Antibody variants against S-adenosylmethionine decarboxylase proenzyme

The target is S-adenosylmethionine decarboxylase proenzyme from Pseudomonadota, possibly a single domain of it.

Target sequence: MSTPPRHPHGRHLLLDLAGIVPARLTDPAQLEAALRDAARLAGATVLSAHFHHFGEGGGVTGVLLLSESHISIHTWPEHGFAAVDIFMCGGTRPERAAESIAAALEAGHARQHDMPRGKRPDGAGDGA

Starting antibody Fv, numbered sequentially along each chain: VH: QVQLQETGGGLVQPGGSMKISCVTSGFTLKFHSMSWVRQSPGKGLEWVAEILSPSFGSTTYYAPSVKGRFTVSRDDSQNMVYLQMNNLRAEDTGIYYCAQFDFPRRYMAYWGQGTTVTVSS VL: DIVLTQTPLTLPVSPGQRATISCRASQSVDGTLMTFLNWYQQKPGQPPKLLVHAGSKLASGVPARFSGSGSGTDFTLTIHPVEPEDFATYYCQQVLAEPWTFGGGTKLEIK

Co-folded model of the target and the binder:
């Protein structure tokens, strides 16, 4: 290969949301809409989505596939809680997506962990 | 009662630097995103900068017109928000407001009285 | 940048009348779940004060004589009936996309 691809880099935001009214956590269509709005604000392009509702007042688990990686969510209406992961490569604003999702769910509390992604475990590309 | 008070404005030469402050009271600053907005007769109202709450990493955002020259920061224990302005230009002249930004719904909920920055050529 | 064009620039009106202020965006400011357009009132010597958010939702303490309407690119602030304390400058703001931008303002004046 004459030119290797650019080495991957990204940010992975792990977002815990609490104090959410249960009704905000049970509708897969509304949750998909929230994630689509968040992706747009963050500067990402949506490719596809898949959301599953567990039924009978249960939660939702889902994923939004992006050109820039993905956003996933899992909700627990019985605890007023959602776990979100936002994985986005460079040129995006993943914190804007995190805020947008927290806002759309009307979360009372949020906790975020931010992790860099793309460092190779074999050391290849370091210093190149 | 929510109160915001900007201080530190004044006259500065082009290319100079100035730091302005926003003293907050009547709410718990660490739970809120905060914005700086400026106003001038020639440009009207212009969003300048924003700093997110610590829950979202205290991440900062800037209008293109000030990016690289201005730095927003916060000291939540002192109820303070700051705007460091470097390499000032005549077009930076205006009244600078700090505002509590309700990011969930995206509006400036409460505004300070403003502090005037004059960049004289 | 999303450009907001307000019309008219100056609106003369008598107390008791209806005032209608238009804001047109260079592109849609609708999100999937809500509209990202706000209205502010500014009196001389004072900072702006929030009147309407999300296109049509009145802020706390704002009298019912104010209403926001519209979608997409075309928005209206209506004041009916106009009261003496309503003479001020009104600004729309979009918050769909950075940078957040404001309209140029509409000055409501006594006719």
């Amino acid at each position: 290969m004459s030119t290797p691809p650019r080495h991957p880099h990204g940010r992975h935001l792990l977002l815990d949301l609490a104090g959410i009214v249960p009704a905000r956590l049970t509708d897969p269509a509304q949750l998909e809409a929230a994630l689509r709005d968040a992706a747009r604000l963050a500067g990402a392009t949506v490719l596809s989505a898949h959301f599953h509702h567990f039924g009978e007042g249960g939660g939702v688990t889902g994923v939004l596939l992006l050109s820039e990686s993905h956003i996933s969510i899992h909700t627990w209406p019985e605890h007023g809680f959602a776990a979100v992961d936002i994985f986005m490569c460079g040129g995006t604003r993943p914190e804007r997506a995190a805020e947008s999702i927290a806002a759309a769910l009307e979360a009372g509390h949020a906790r975020q962990h931010d992790m860099p992604r793309g460092k190779r475990p074999d050391g290849a590309g370091d210093g190149a | 009662q929510v109160q915001l008070q900007e201080t530190g404005g004044g006259l500065v030469q082009p290319g100079g630097s100035m730091k302005i402050s926003c003293v907050t009271s009547g709410f718990t600053l660490k739970f809120h995103s905060m914005s700086w907005v400026r106003q001038s007769p020639g440009k009207g109202l212009e969003w300048v900068a924003e700093i997110l709450s610590p829950s979202f990493g205290s991440t900062t955002y800037y209008a293109p017109s000030v990016k690289g020259r201005f730095t927003v920061s916060r000291d939540d224990s002192q109820n303070m928000v700051y705007l460091q302005m470097n390499n000032l230009r005549a077009e930076d002249t205006g009244i600078y407001y700090c505002a509590q930004f309700d990011f969930p719904r995206r509006y400036m909920a409460y505004w300070g009285q403003g502090t005037t920055v004059t960049v004289s050529s | 940048d999303i450009v907001l064009t307000q019309t008219p620039l100056t609106l003369p009106v008598s107390p008791g009348q209806r005032a209608t202020i238009s804001c047109r965006a260079s592109q849609s400011v609708d999100g999937t779940l809500m509209t990202f357009l706000n209205w502010y009132q500014q009196k001389p010597g004072q900072p702006p004060k929030l009147l309407v958010h999300a296109g049509s939702k009145l802020a706390s303490g704002v009298p019912a004589r104010f209403s926001g309407s519209g979608s997409g690119t075309d928005f209206t602030l209506t004041i009916h009936p106009v009261e003496p304390e309503d003479f001020a400058t009104y600004y729309c703001q979009q918050v769909l996309a950075e940078p957040w931008t404001f309209g140029g303002g509409t000055k409501l004046e006594i006719k």

All structures and binding effects here are computed predictions that only experiments could confirm.

1. Q: Heavy-chain S33 in CDR-H1 hydrogen-bonds to target E99, and heavy-chain F56 in CDR-H2 rests against target A98, E99, A102 and A110. Does changing S to P at position 33 and F to T at position 56 weaken predicted binding? A: Yes, greatly, so the starting design remains the baseline. The candidate has no reliable bound structure. Proline lacks serine's hydroxyl and threonine covers less surface than phenylalanine, so either change could be responsible.

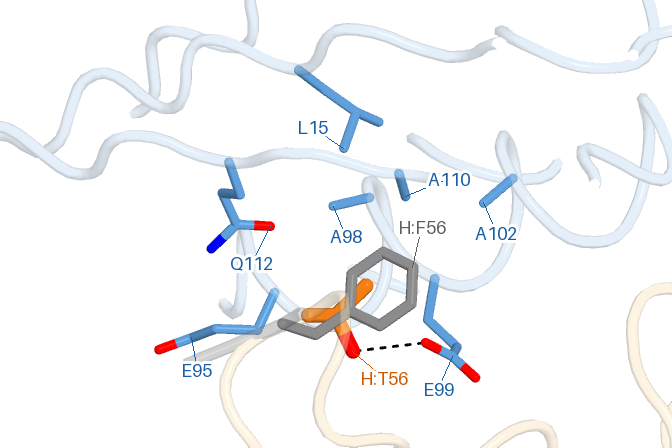
Heavy-chain F to T at position 56 is shown with target A98, E99, A102 and A110, with the old side chain gray, the new one orange and target residues blue. In every panel, a dashed line is a polar contact in that particular model; the text follows the consensus of the predictions, so the two can differ.

2. Q: Heavy-chain F103 in CDR-H3 lies against target L41, E99 and S100. The claim is that F to Y at position 103 improves predicted binding. Agree or disagree? A: Disagree; it is predicted to bind far worse and is dropped. No convincing complex emerges. The site may have neither room nor a hydrogen-bond partner for the added hydroxyl.

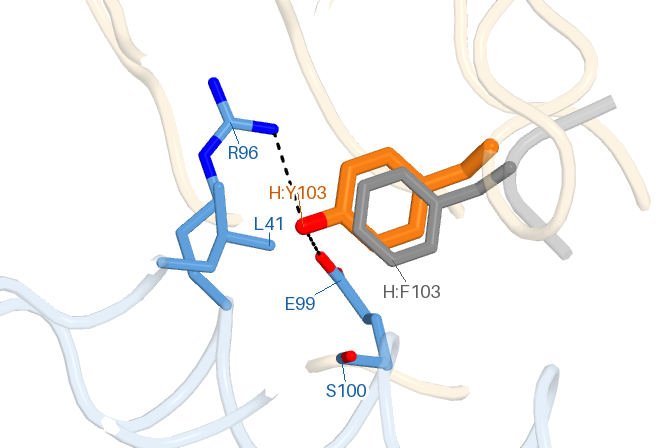
Heavy-chain F to Y at position 103 is shown with target L41, R96, E99 and S100.

3. Q: Heavy-chain L52 in CDR-H2 touches target E99. Should L to F at position 52 be adopted? A: No; it seems to undermine modelled binding severely. The candidate's placement on the target is uncertain, but a larger, rigid ring may not fit where leucine meets the helix.

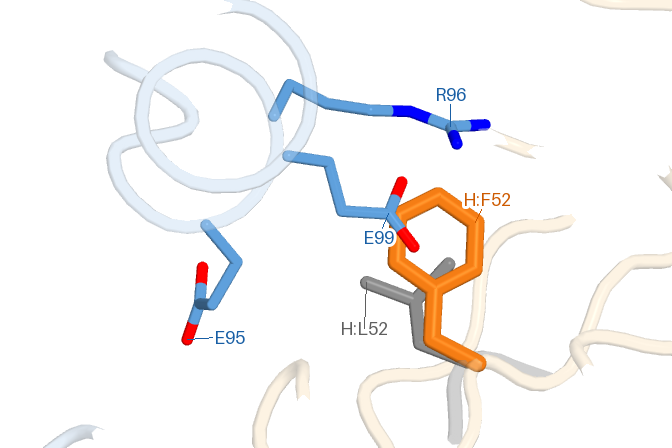
Heavy-chain L to F at position 52 is laid onto the earlier design's pose beside target E95, R96 and E99.

4. Q: Heavy-chain P104 in CDR-H3 contacts target A103. Imagine changing only P to R at position 104. How does predicted affinity compare? A: It is much higher, and this candidate becomes the baseline. Arginine keeps the A103 contact and hydrogen-bonds to the backbone of target A107. Elsewhere, heavy-chain L52 gains target E95 and light-chain F36 gains target L41, while heavy-chain F56 loses target A110 and heavy-chain E50 is no longer close to the like-charged target E99. Arginine's reach into the loop beyond the helix probably helps, and removing proline may also let CDR-H3 settle differently.

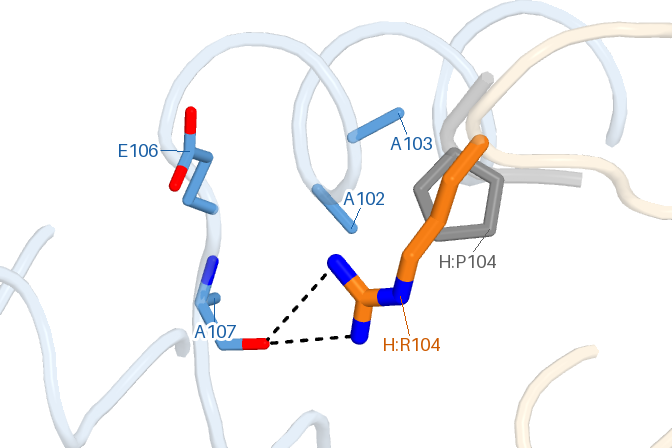
Heavy-chain P to R at position 104 is shown with target A102, A103, E106 and A107.

5. Q: Heavy-chain F56 now rests on target A98, E99 and A102. Put plainly, does F to M at position 56 help or harm predicted binding? A: It harms it, and phenylalanine stays. Methionine keeps A98 and E99 but misses A102. The hydrogen bond from heavy-chain S33 to target E99 also goes, as does the contact of heavy-chain F103 with target A103. A broad ring seems to cover this alanine-rich surface better than a slender, flexible chain.

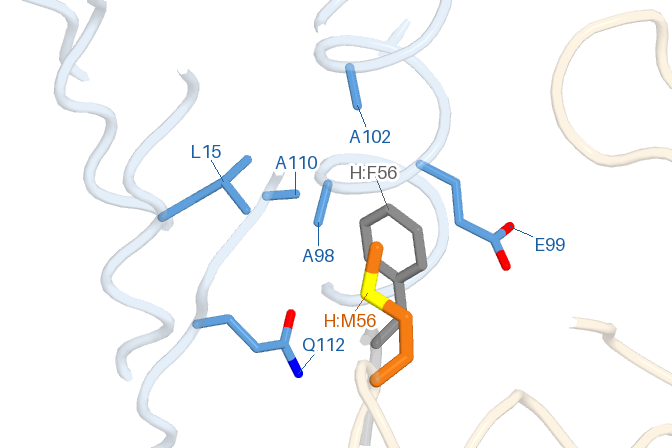
Heavy-chain F to M at position 56 is shown with target A98, E99, A102 and A110.

6. Q: In the baseline, heavy-chain F103 meets target E99 and A103. Would a candidate with F to L at position 103 be expected to bind less well? A: No, about as well, and the baseline stands. Leucine touches only E99. Heavy-chain R104 trades its contacts with target A103 and A107 for a salt bridge to target E106, and light-chain F36 picks up target D37. These gains may offset the losses. Given the tyrosine result, the position appears to need a nonpolar side chain more than a ring.

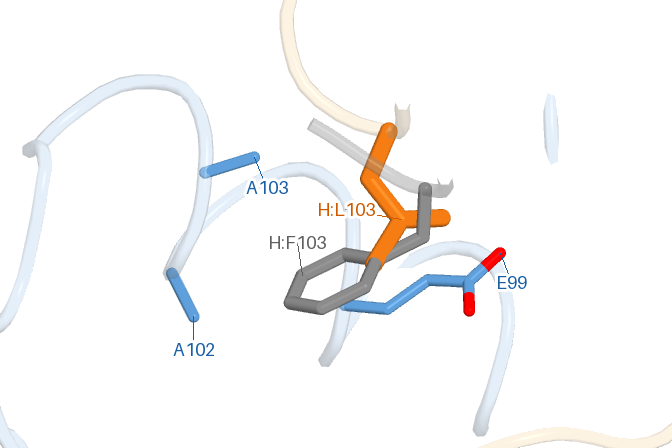
Heavy-chain F to L at position 103 is shown with target E99, A102 and A103.

7. Q: Heavy-chain F56 covers target A98, E99 and A102, while light-chain G31 in CDR-L1 grazes target D37 and R40. Is the antibody predicted to be a weaker binder with F to V at heavy-chain position 56 and G to L at light-chain position 31? A: Yes, much weaker, and neither change is kept. The complex cannot be modelled with confidence. Valine may cover too little of the helix, or leucine may strain CDR-L1; this candidate cannot separate the two.

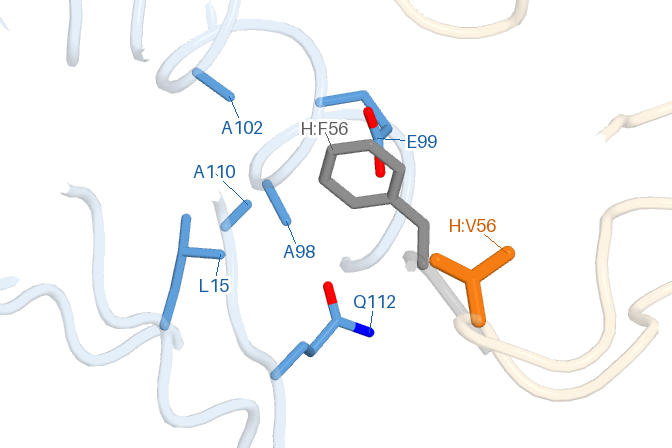
Heavy-chain F to V at position 56 is shown with target A98, E99, A102 and A110.

8. Q: Light-chain T32 in CDR-L1 touches target A33 and hydrogen-bonds to target D37 through both side chain and backbone. Suppose someone claims that T to E at position 32 gives a better predicted binder. Do you agree? A: Yes, it is predicted to bind better and becomes the baseline. Glutamate gives up the side-chain hydrogen bond, keeps the backbone one, and lies against both A33 and D37. An acid is not attracted to aspartate, so the extra packing of a larger side chain is the likelier explanation.

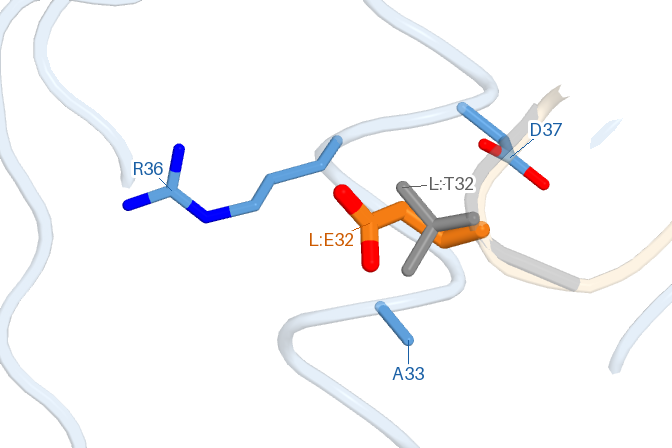
Light-chain T to E at position 32 is shown with target A33, R36 and D37.

9. Q: Heavy-chain E50 in CDR-H2 only brushes target R96 in this baseline. Is E to L at position 50 worth adopting? A: No; predicted binding falls sharply, with no dependable bound arrangement. So light a contact does not fully explain the loss. However, E50 forms a salt bridge with R96 in the starting design, which suggests that its charge matters.

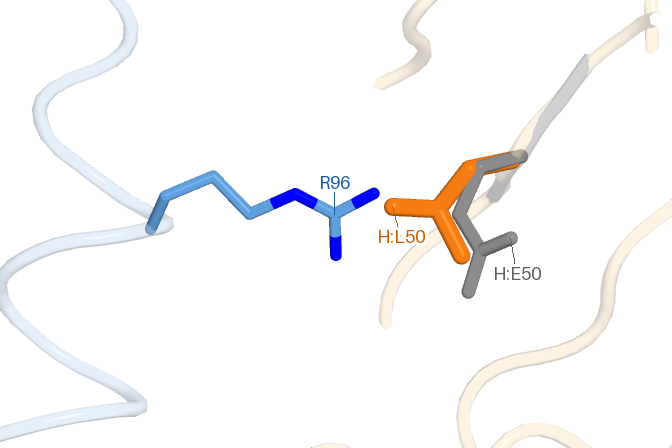
Heavy-chain E to L at position 50 is laid onto the earlier design's pose beside target R96.

10. Q: Heavy-chain S55 in CDR-H2 skims target A110 and Q112. Light-chain E98 in CDR-L3 lies against target R93 and forms salt bridges with it and target R96. Picture S to T at heavy-chain position 55 together with E to D at light-chain position 98. How does computed affinity compare? A: It is higher, and both changes enter the baseline. Threonine settles against A110, while aspartate keeps both salt bridges and now rests against both arginines. Heavy-chain E50 regains its salt bridge to target R96, though it also nears the like-charged target E99, and heavy-chain R106 nears R96. The added methyl group and the shorter acid may each tighten the fit, but neither can be credited alone.

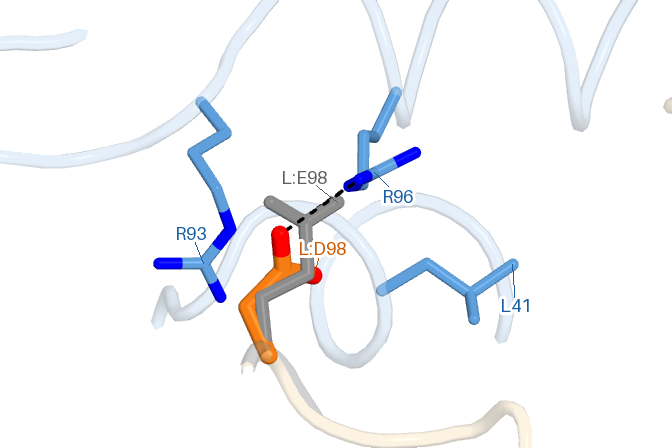
Light-chain E to D at position 98 is shown with target L41, R93 and R96.

11. Q: Heavy-chain R105 in CDR-H3 makes no lasting contact with the target. Does R to L at position 105 help or harm modelled binding? A: Neither, really, so arginine stays. Leucine makes no consistent contact either, which probably explains why losing the charge matters so little.

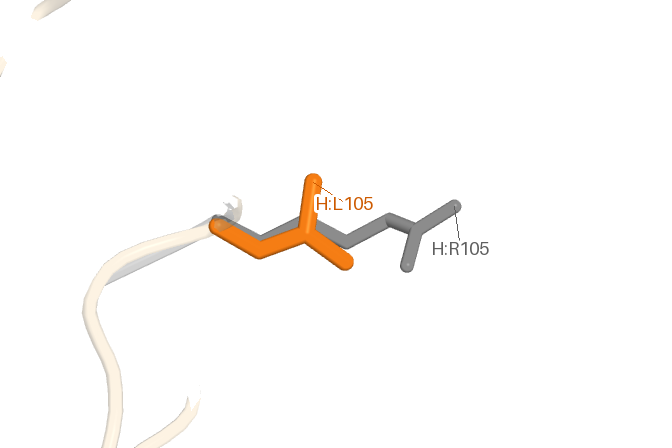
Heavy-chain R to L at position 105 is shown, with no target residue close enough to draw.

12. Q: Light-chain E32 lies against target A33 and D37, with a backbone hydrogen bond to D37. Would E to I at position 32 be predicted to bind less well? A: No, about as well, and the baseline is unchanged. Isoleucine preserves these contacts and adds target R36. The negative charge therefore looks dispensable.

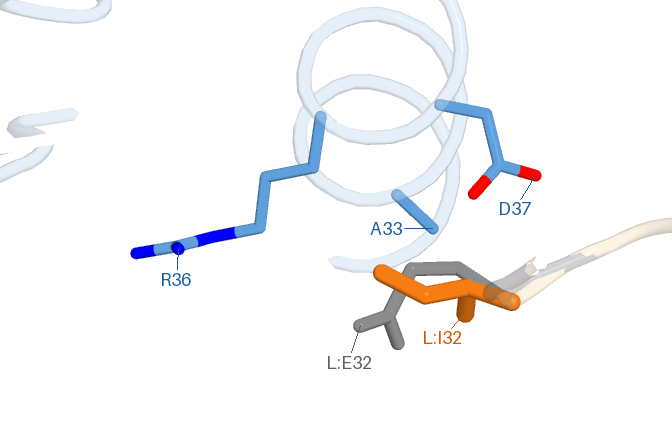
Light-chain E to I at position 32 is shown with target A33, R36 and D37.

13. Q: With light-chain E32 still against target A33 and D37, does E to K at position 32 make a weaker predicted binder? A: Not weaker, just equivalent, and glutamate is retained. Lysine touches target A33, R36 and D37 and keeps the backbone hydrogen bond. Since acidic, nonpolar and basic residues perform alike, size and backbone placement probably count for more than charge.

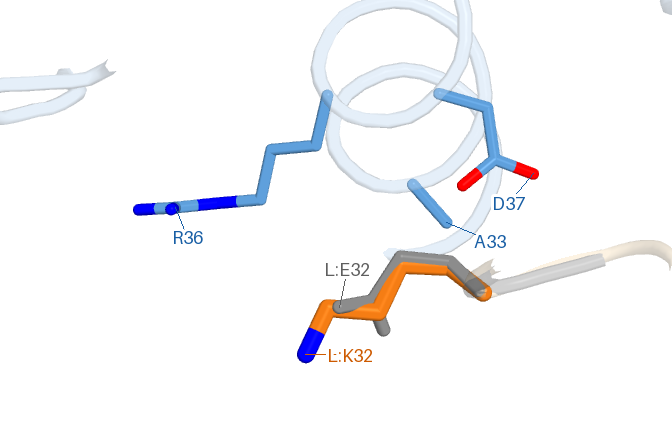
Light-chain E to K at position 32 is shown with target A33, R36 and D37.

14. Q: Heavy-chain E50 now forms a salt bridge with target R96 and sits near target E99. The claim is that E to A at position 50 improves predicted binding. Agree or disagree? A: Disagree; the prediction is far worse, and E50 stays. No trustworthy complex is found. Both alanine and leucine remove the carboxylate, so its attraction to R96 likely outweighs any repulsion from E99.

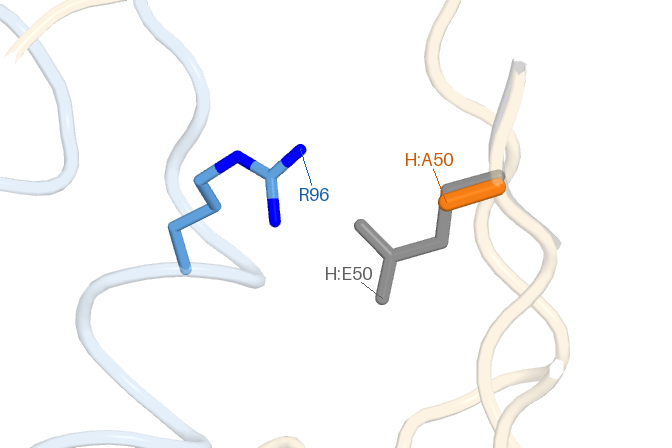
Heavy-chain E to A at position 50 is laid onto the earlier design's pose beside target R96.

15. Q: Light-chain G31 makes only glancing contact with target D37 and R40. Should G to L at position 31, on its own, be adopted? A: No; it greatly weakens predicted binding. Leucine does press against D37 and R40, heavy-chain F103 gains target L41, and heavy-chain R104 forms a salt bridge with target E106. However, R104 loses its hydrogen bond to target A107, and heavy-chain L52 and E50 move away from target E99. These shifts do not clearly explain so large a drop; CDR-L1 may need glycine's small size or backbone freedom. This change could also account for the result of candidate 7.

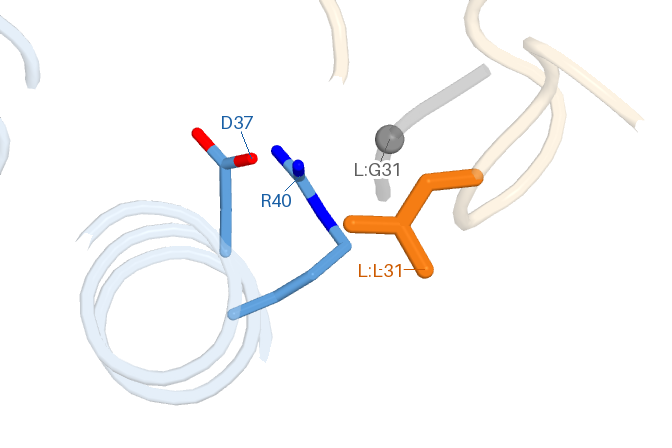
Light-chain G to L at position 31 is shown with target D37 and R40.

The best design is candidate 10, predicted to bind far better than the start and with a confidently modelled interface. It carries heavy-chain S to T at position 55 and P to R at position 104, plus light-chain T to E at position 32 and E to D at position 98.

Final sequence: VH: QVQLQETGGGLVQPGGSMKISCVTSGFTLKFHSMSWVRQSPGKGLEWVAEILSPTFGSTTYYAPSVKGRFTVSRDDSQNMVYLQMNNLRAEDTGIYYCAQFDFRRRYMAYWGQGTTVTVSS VL: DIVLTQTPLTLPVSPGQRATISCRASQSVDGELMTFLNWYQQKPGQPPKLLVHAGSKLASGVPARFSGSGSGTDFTLTIHPVEPEDFATYYCQQVLADPWTFGGGTKLEIK

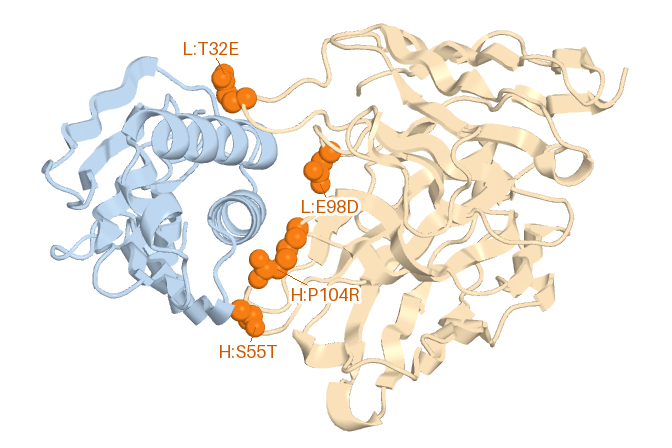
The whole final complex is shown with the target pale blue, the antibody pale orange and the side chains that differ from the start as orange spheres.

For this target, the predictions favor acids at heavy-chain 50 and light-chain 98, facing target R96 and neighboring R93. Along the target helix from E95 to A103, they favor heavy-chain leucine at 52, phenylalanine at 56, and phenylalanine or leucine at 103, with heavy-chain S33 hydrogen-bonding to target E99. Arginine at heavy-chain 104, reaching the target's E106–A107 loop, gives the largest predicted gain. Threonine at heavy-chain 55 and aspartate at light-chain 98 are supported only as a pair.

Against the target helix bearing A33, D37 and R40, the predictions favor backbone hydrogen bonds from CDR-L1, glycine at light-chain 31, and a side chain larger than threonine at light-chain 32, whatever its charge. They argue against removing the acid at heavy-chain 50, putting phenylalanine at heavy-chain 52, losing the ring at heavy-chain 56, adding a hydroxyl at heavy-chain 103, or placing leucine at light-chain 31.